Engineer: The target is an addiction module antitoxin from Pseudomonadota: MKLAWTRLALNDRQAIRSYIAQDNPIATLALDELFTEKASRLADHPGLGRPGRVSGTRELVVHQHYLMIYDLVNDQVRILRVLHTARQWPSAD

The starting design is a 92-residue minibinder: MSLKEALKNLRKAAKEFLERDAKDPSNNGEKLVNLAEALADVISSGEEEAFEYAMDLVDKLAEKSPKVRRMLERLKSAMREHHERKKAEKAQ

Computed backbone of the complex, before any changes:
Amino acid sequence: MKLAWTRLALNDRQAIRSYIAQDNPIATLALDELFTEKASRLADHPGLGRPGRVSGTRELVVHQHYLMIYDLVNDQVRILRVLHTARQWPSAD
Amino acid sequence: MSLKEALKNLRKAAKEFLERDAKDPSNNGEKLVNLAEALADVISSGEEEAFEYAMDLVDKLAEKSPKVRRMLERLKSAMREHHERKKAEKAQ
Repeated sequence: MKLAWTRLALNDRQAIRSYIAQDNPIATLALDELFTEKASRLADHPGLGRPGRVSGTRELVVHQHYLMIYDLVNDQVRILRVLHTARQWPSAD
Repeated sequence: MSLKEALKNLRKAAKEFLERDAKDPSNNGEKLVNLAEALADVISSGEEEAFEYAMDLVDKLAEKSPKVRRMLERLKSAMREHHERKKAEKAQ
């Protein structure tokens, strides 16, 4: 399937890079590369994640503490969000 | 974490990193993250010898895993920056 990143998912990656780089710039580089790799793997294997908490979405746990939220629309895997597992999603507000 | 334990974890992570090229490419990124975390733990000691050991180890890994050499060079740059920051903190 084709792979697409939403603007929100790209912003999530940027925020994670900025947050982690303050304490561990070495891990920041490797983690962001892992997000890219897992997204590419989802394009080949869209069923790797589990049904998401929001209807119509799926979730893949990445490296213990992060979730990639995605859906399957028109021959595309769309990465909707990249969130820390402790973060509330969807937001109540 | 002691430097001795961080070095042990780094050796384990390096071994697993090398195995990803030979056996299970589906988890390659996870092993890179594990390696990067172990490198950061060793460098957090602020010890010059530990930093030099970690840099030499990454050089050896880059020789054995050419397809990720560019990423490993980027890690070396981050390792240098982190080391200098930890050295400055230790001197304060």

How does it sit?

Analyst: All structures and binding changes here are computed, with no measurement to confirm them. The binder uses helices 2 and 4. Its A36, A40, A78, M79 and H82 surround target I26, while V33 rests against target A30, L34 and H63. Binder E30 and E37 both hydrogen-bond to that histidine. Each candidate is made from the parent, the best design so far.

Engineer: What does K67R do?

Analyst: Binder K67 lies in a loop with no lasting target contact. The mutation is predicted to boost binding greatly, and this candidate becomes the parent. Arginine has no lasting contact either, so the interface does not explain the gain.

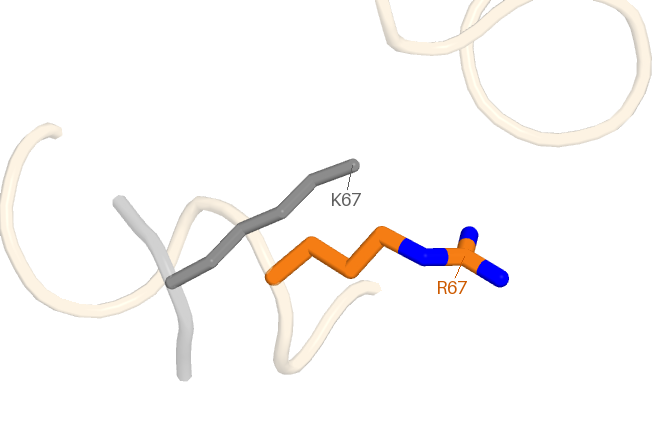
K67R, with the old side chain gray and the new one orange; target residues, blue in close-ups, are too distant to appear here. In every panel, a dashed line is a polar contact in that particular model; the description keeps to bonds found in a majority of the models.

Engineer: And E30P, in helix 2?

Analyst: Binder E30 leans on target L34 and H63 and hydrogen-bonds to the H63 backbone. Computed binding goes down sharply, so the parent stays. No reliable pose emerges, though losing that bond or constraining the backbone with proline may be costly in this parent.

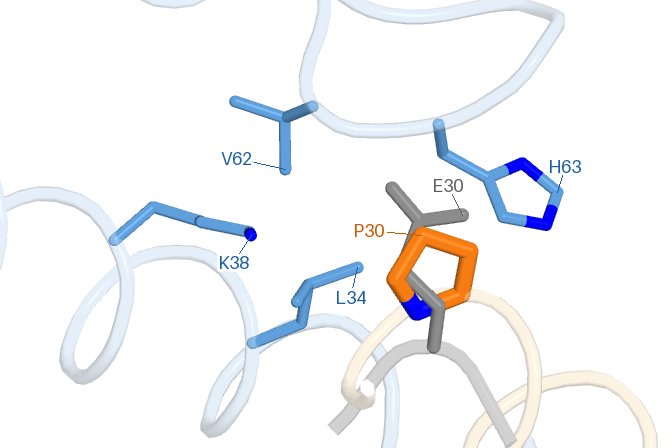
E30P beside target L34, K38, V62 and H63.

Engineer: What about G29A, next door?

Analyst: The backbone of binder G29 hydrogen-bonds to target E37. With alanine, the candidate is predicted to bind much more weakly and is dropped. Its placement is uncertain; perhaps this close approach leaves no room for a methyl group.

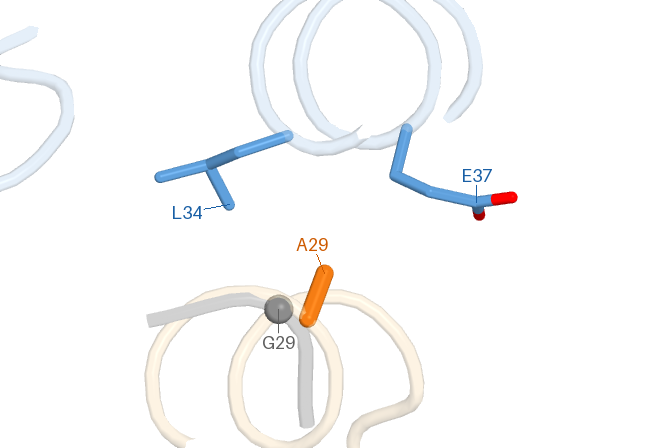
G29A with target L34 and E37.

Engineer: How does N27D fare?

Analyst: Binder N27, in a loop, grazes target E37, K38 and R41. Predicted binding is essentially unchanged, and N27 stays. Aspartate forms a salt bridge with target K38 but sits near the negative target E37, so attraction and repulsion may cancel. Binder R85 also loses its hydrogen bond to the target Q22 backbone.

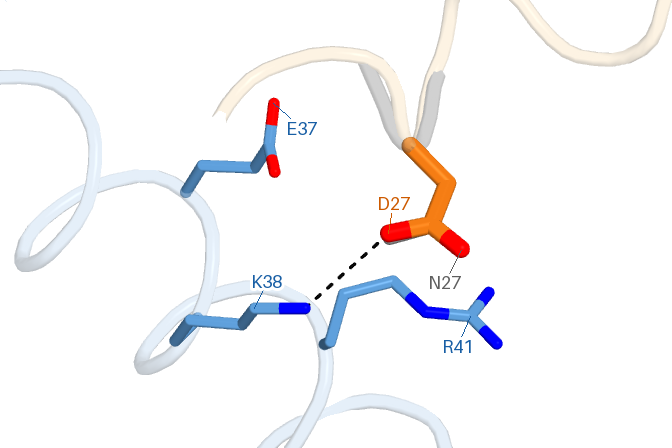
N27D near target E37, K38 and R41.

Engineer: What happens with D21F+E30P?

Analyst: Binder D21, in helix 1, has no regular target partner, while E30 contacts target L34 and H63. The pair is predicted to diminish binding severely and is discarded. There is no dependable pose. E30P alone behaves similarly, so this says little about D21F.

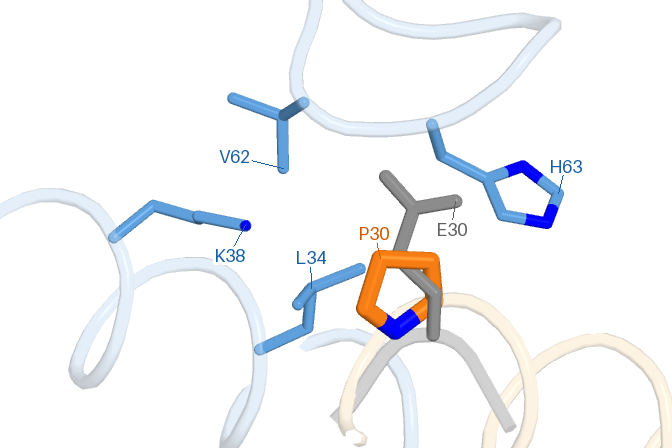
E30P from D21F+E30P, with target L34, K38, V62 and H63.

Engineer: Over on helix 4, what about M79F?

Analyst: Binder M79 rests against target I26. Computed binding goes down steeply, so methionine remains. The complex cannot be modelled with confidence, but a rigid ring may fit around that isoleucine less well than a flexible chain.

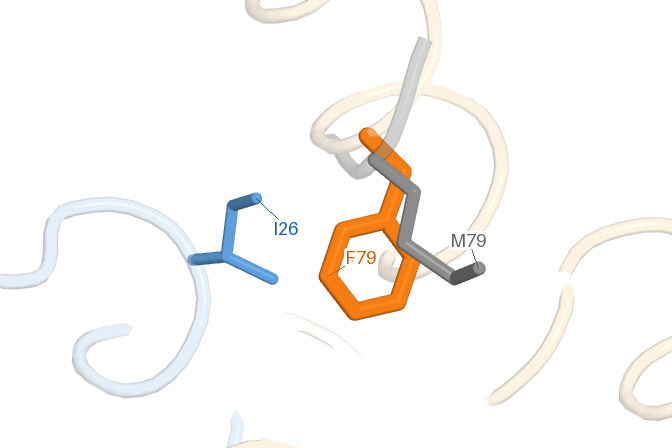
M79F beside target I26.

Engineer: And the combination N27D+G29A?

Analyst: Binder N27 skims target E37, K38 and R41, and G29 makes its backbone bond to target E37. This candidate is predicted to bind far more weakly and is set aside. It has no trustworthy pose. The single mutations point to G29A as the likely cause.

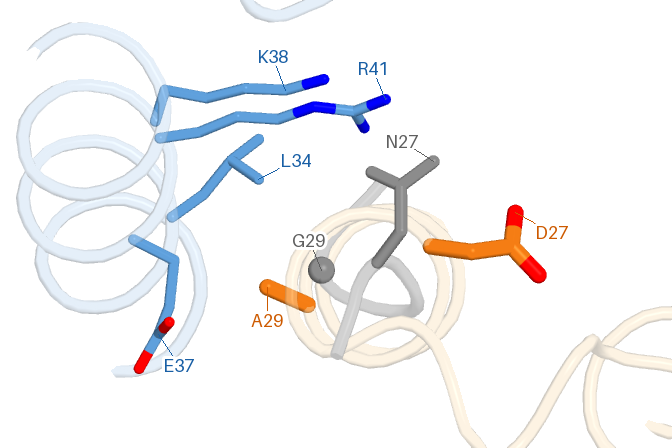
N27D+G29A with target L34, E37, K38 and R41.

Engineer: What does N28S change?

Analyst: Binder N28, at the start of helix 2, only brushes target E37. Computed binding holds about level, and the parent is retained. Serine gains a backbone hydrogen bond with that glutamate, perhaps offset by binder H82 losing contact with target P25 and binder R85 losing its bond to target Q22.

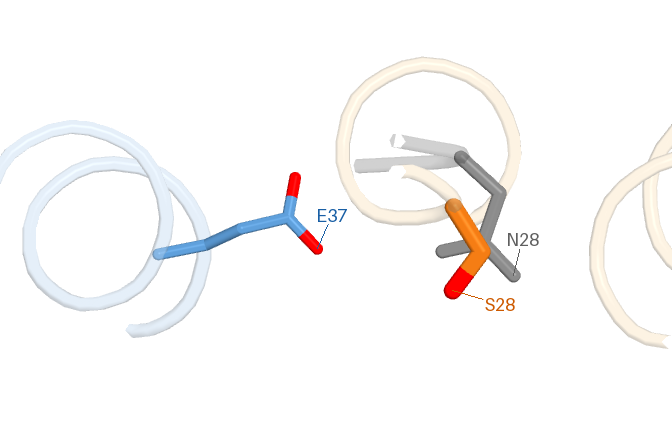
N28S next to target E37.

Engineer: How about S44D, at the other end of that helix?

Analyst: Binder S44 makes no persistent target contact. The prediction shows no real change in binding, so serine stays. Aspartate also finds no partner, which probably explains why the added charge matters little.

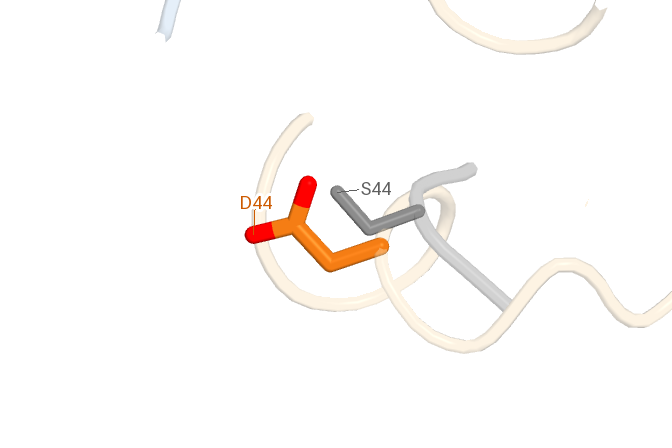
S44D, with no target residue near enough to draw.

Engineer: What comes of N34F?

Analyst: Binder N34, in helix 2, lightly touches target H63. The candidate is predicted to bind about as tightly as the parent and is not adopted. Phenylalanine does settle against the histidine, but the extra packing apparently offers no net advantage over a polar side chain.

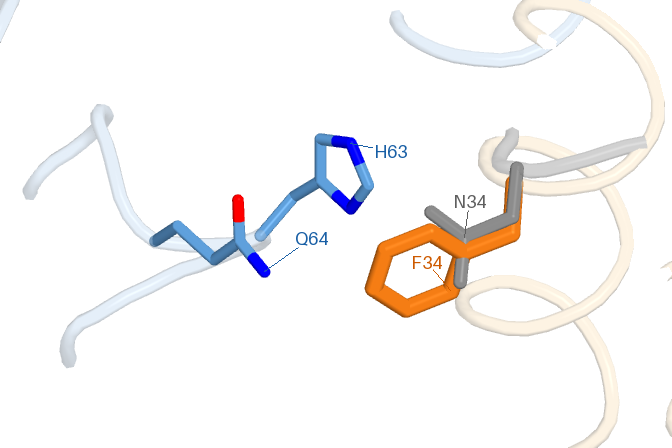
N34F with target H63 and Q64.

Engineer: And E30P+E47K?

Analyst: Binder E30 engages target L34 and H63, whereas loop residue E47 has no stable target contact. Computed binding goes down a long way, and neither mutation is kept. Proline retains target L34 but loses H63. Binder N34 gains a hydrogen bond to that histidine, while binder R85 loses its bond to target Q22. Given its effect alone, E30P is the likelier culprit.

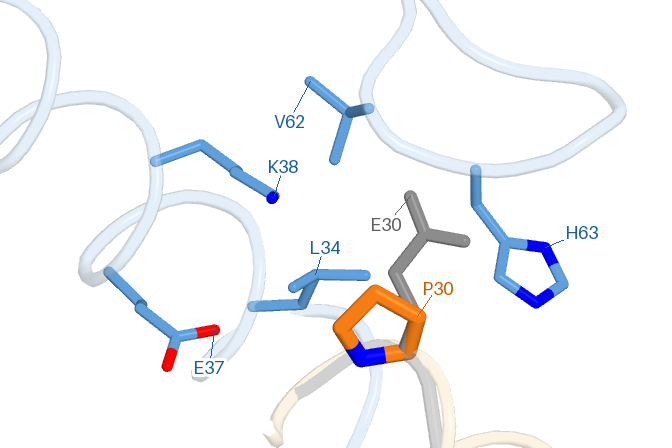
E30P from E30P+E47K, with target L34, E37, K38, V62 and H63.

Engineer: What does H82W do?

Analyst: Binder H82, in helix 4, lies against target P25 and I26. Tryptophan is predicted to diminish binding greatly, so histidine stays. The larger ring keeps both contacts and adds target D23, and binder R74 gains a salt bridge to target E33. These contacts do not explain the loss, though the bulk may be hard to accommodate.

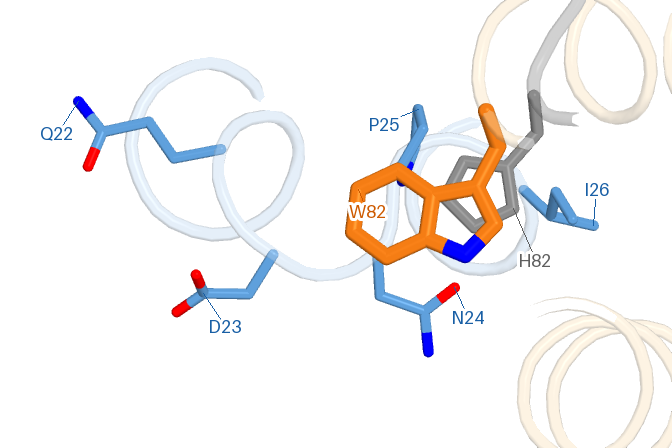
H82W beside target Q22, D23, N24, P25 and I26.

Engineer: What about A40G?

Analyst: In the parent, binder A40 on helix 2 just grazes target N24 and I26. Computed binding goes up, and A40G joins K67R in the parent. Glycine touches those residues just as lightly, but other contacts shift. Binder N34 gains a hydrogen bond to target H63, binder E37 a backbone hydrogen bond with target N24, and binder M71 contact with target A30. The bonds from binder G29 to target E37 and binder R85 to target Q22 disappear. Removing the methyl may let the helix settle differently.

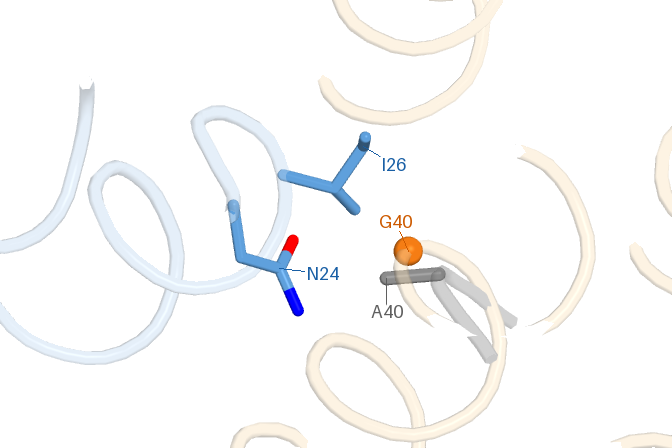
A40G with target N24 and I26.

Engineer: How does H83F compare with that parent?

Analyst: Binder H83 is on helix 4, without a consistent target contact. Predicted binding scarcely moves, and the mutation is left behind. Phenylalanine does not engage the target either, suggesting this position contributes little to the interface.

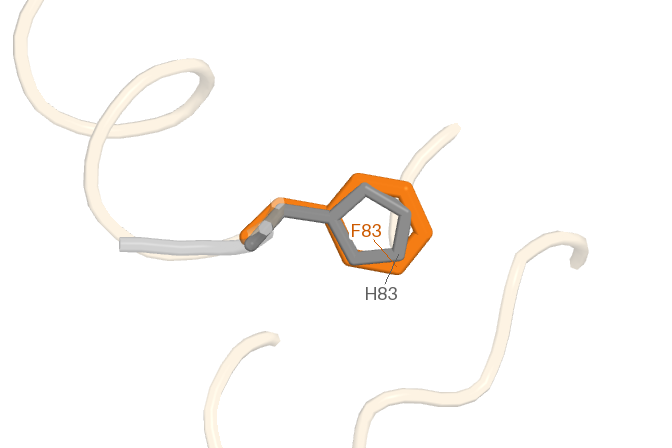
H83F, with no target residue within drawing range.

Engineer: And R74Y?

Analyst: Binder R74, also on helix 4, presses against target L29 and forms a salt bridge with target E33. Computed binding stays much the same, and arginine remains. Tyrosine loses the bridge and only skims target L29, so those contacts appear dispensable, perhaps because an exposed salt bridge competes with water.

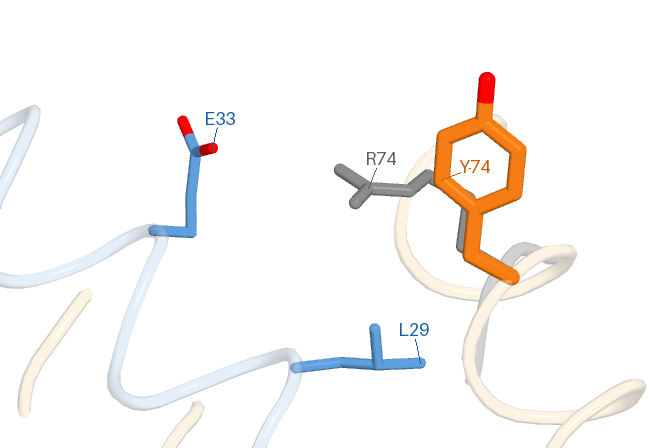
R74Y near target L29 and E33.

Engineer: What does M79F do now that the parent carries A40G?

Analyst: Binder M79 still contacts target I26. The candidate is predicted to bind much more weakly and is rejected. Phenylalanine reaches the isoleucine, but the hydrogen bonds from binder N34 to target H63 and binder E37 to target N24 vanish. The ring may disturb how helix 2 sits.

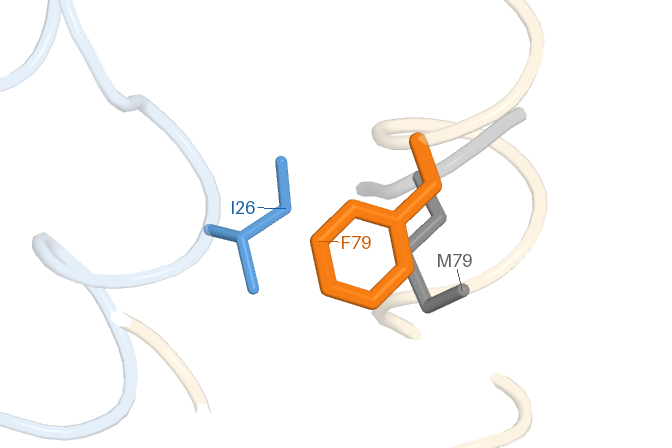
M79F in the A40G parent, beside target I26.

Engineer: What about E30P+E37Y?

Analyst: Binder E30 now rests only on target L34. Binder E37, further along helix 2, touches target A27 and has a backbone hydrogen bond with target N24. Together the mutations are predicted to boost binding, and both enter the parent. Proline and tyrosine keep the same partners, so the contacts offer no clear reason. Tyrosine may cover the nonpolar surface around target A27 better, and proline may cost less because binder E30 has already lost its bond to target H63. Neither mutation appears alone in this parent, so neither can take the credit.

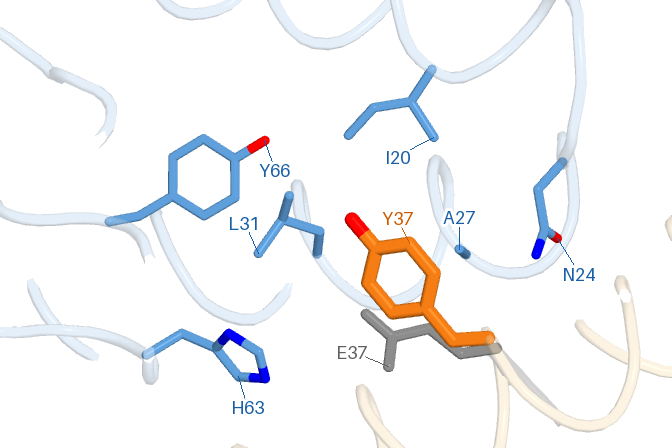
E37Y from E30P+E37Y, with target I20, N24, A27, L31, H63 and Y66.

Engineer: And A36M?

Analyst: Binder A36, in helix 2, sits against target I26. Computed binding goes down heavily, so alanine stays. No convincing pose emerges; methionine is probably too long for such a closely packed spot.

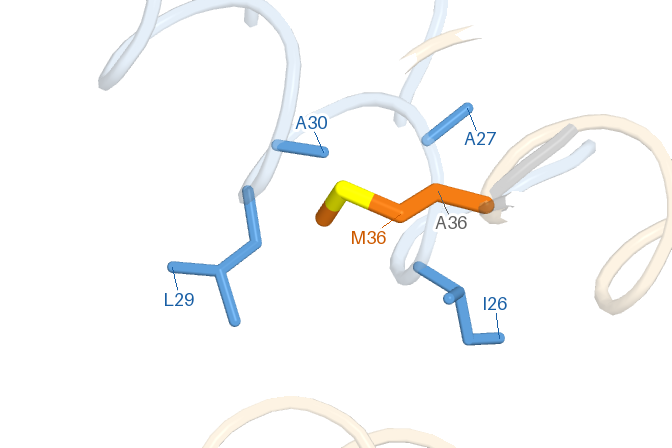
A36M laid onto the parent's pose, with target I26, A27, L29 and A30.

Engineer: Which design comes out best overall?

Analyst: The one carrying E30P+E37Y+A40G+K67R, which has a confidently modelled interface and is predicted to bind far more tightly than the start: MSLKEALKNLRKAAKEFLERDAKDPSNNGPKLVNLAYALGDVISSGEEEAFEYAMDLVDKLAEKSPRVRRMLERLKSAMREHHERKKAEKAQ

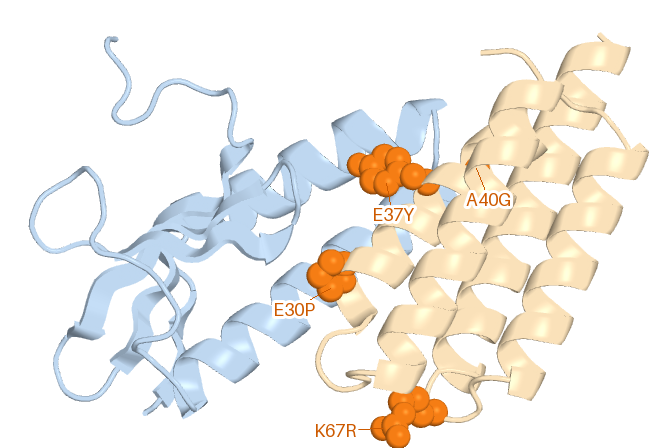
The final complex, with the target pale blue, the binder pale orange and the side chains changed by E30P+E37Y+A40G+K67R as orange spheres.

Engineer: So what does this target want from a binder?

Analyst: The predictions favor a snug, mostly nonpolar enclosure for target I26, supplied by binder A36, L39, L75, A78, M79 and H82. Nearby, binder V33 covers target A30, L31, L34 and H63, while binder M71, R74 and L75 meet target L29. Polar side chains serve the edge, where binder N27 hydrogen-bonds to target K38 and binder N34 to target H63, although both positions tolerate a substitution.

On the binder, the predictions also favor glycine at 40, proline at 30 paired with tyrosine at 37 in that background, and arginine at 67 for reasons the contacts leave open. They disfavor added bulk around target I26, as in A36M, M79F and H82W. In the parent that still has A40, they also disfavor alanine at binder position 29 and proline at 30, so a mutation needs judging alongside the others it accompanies.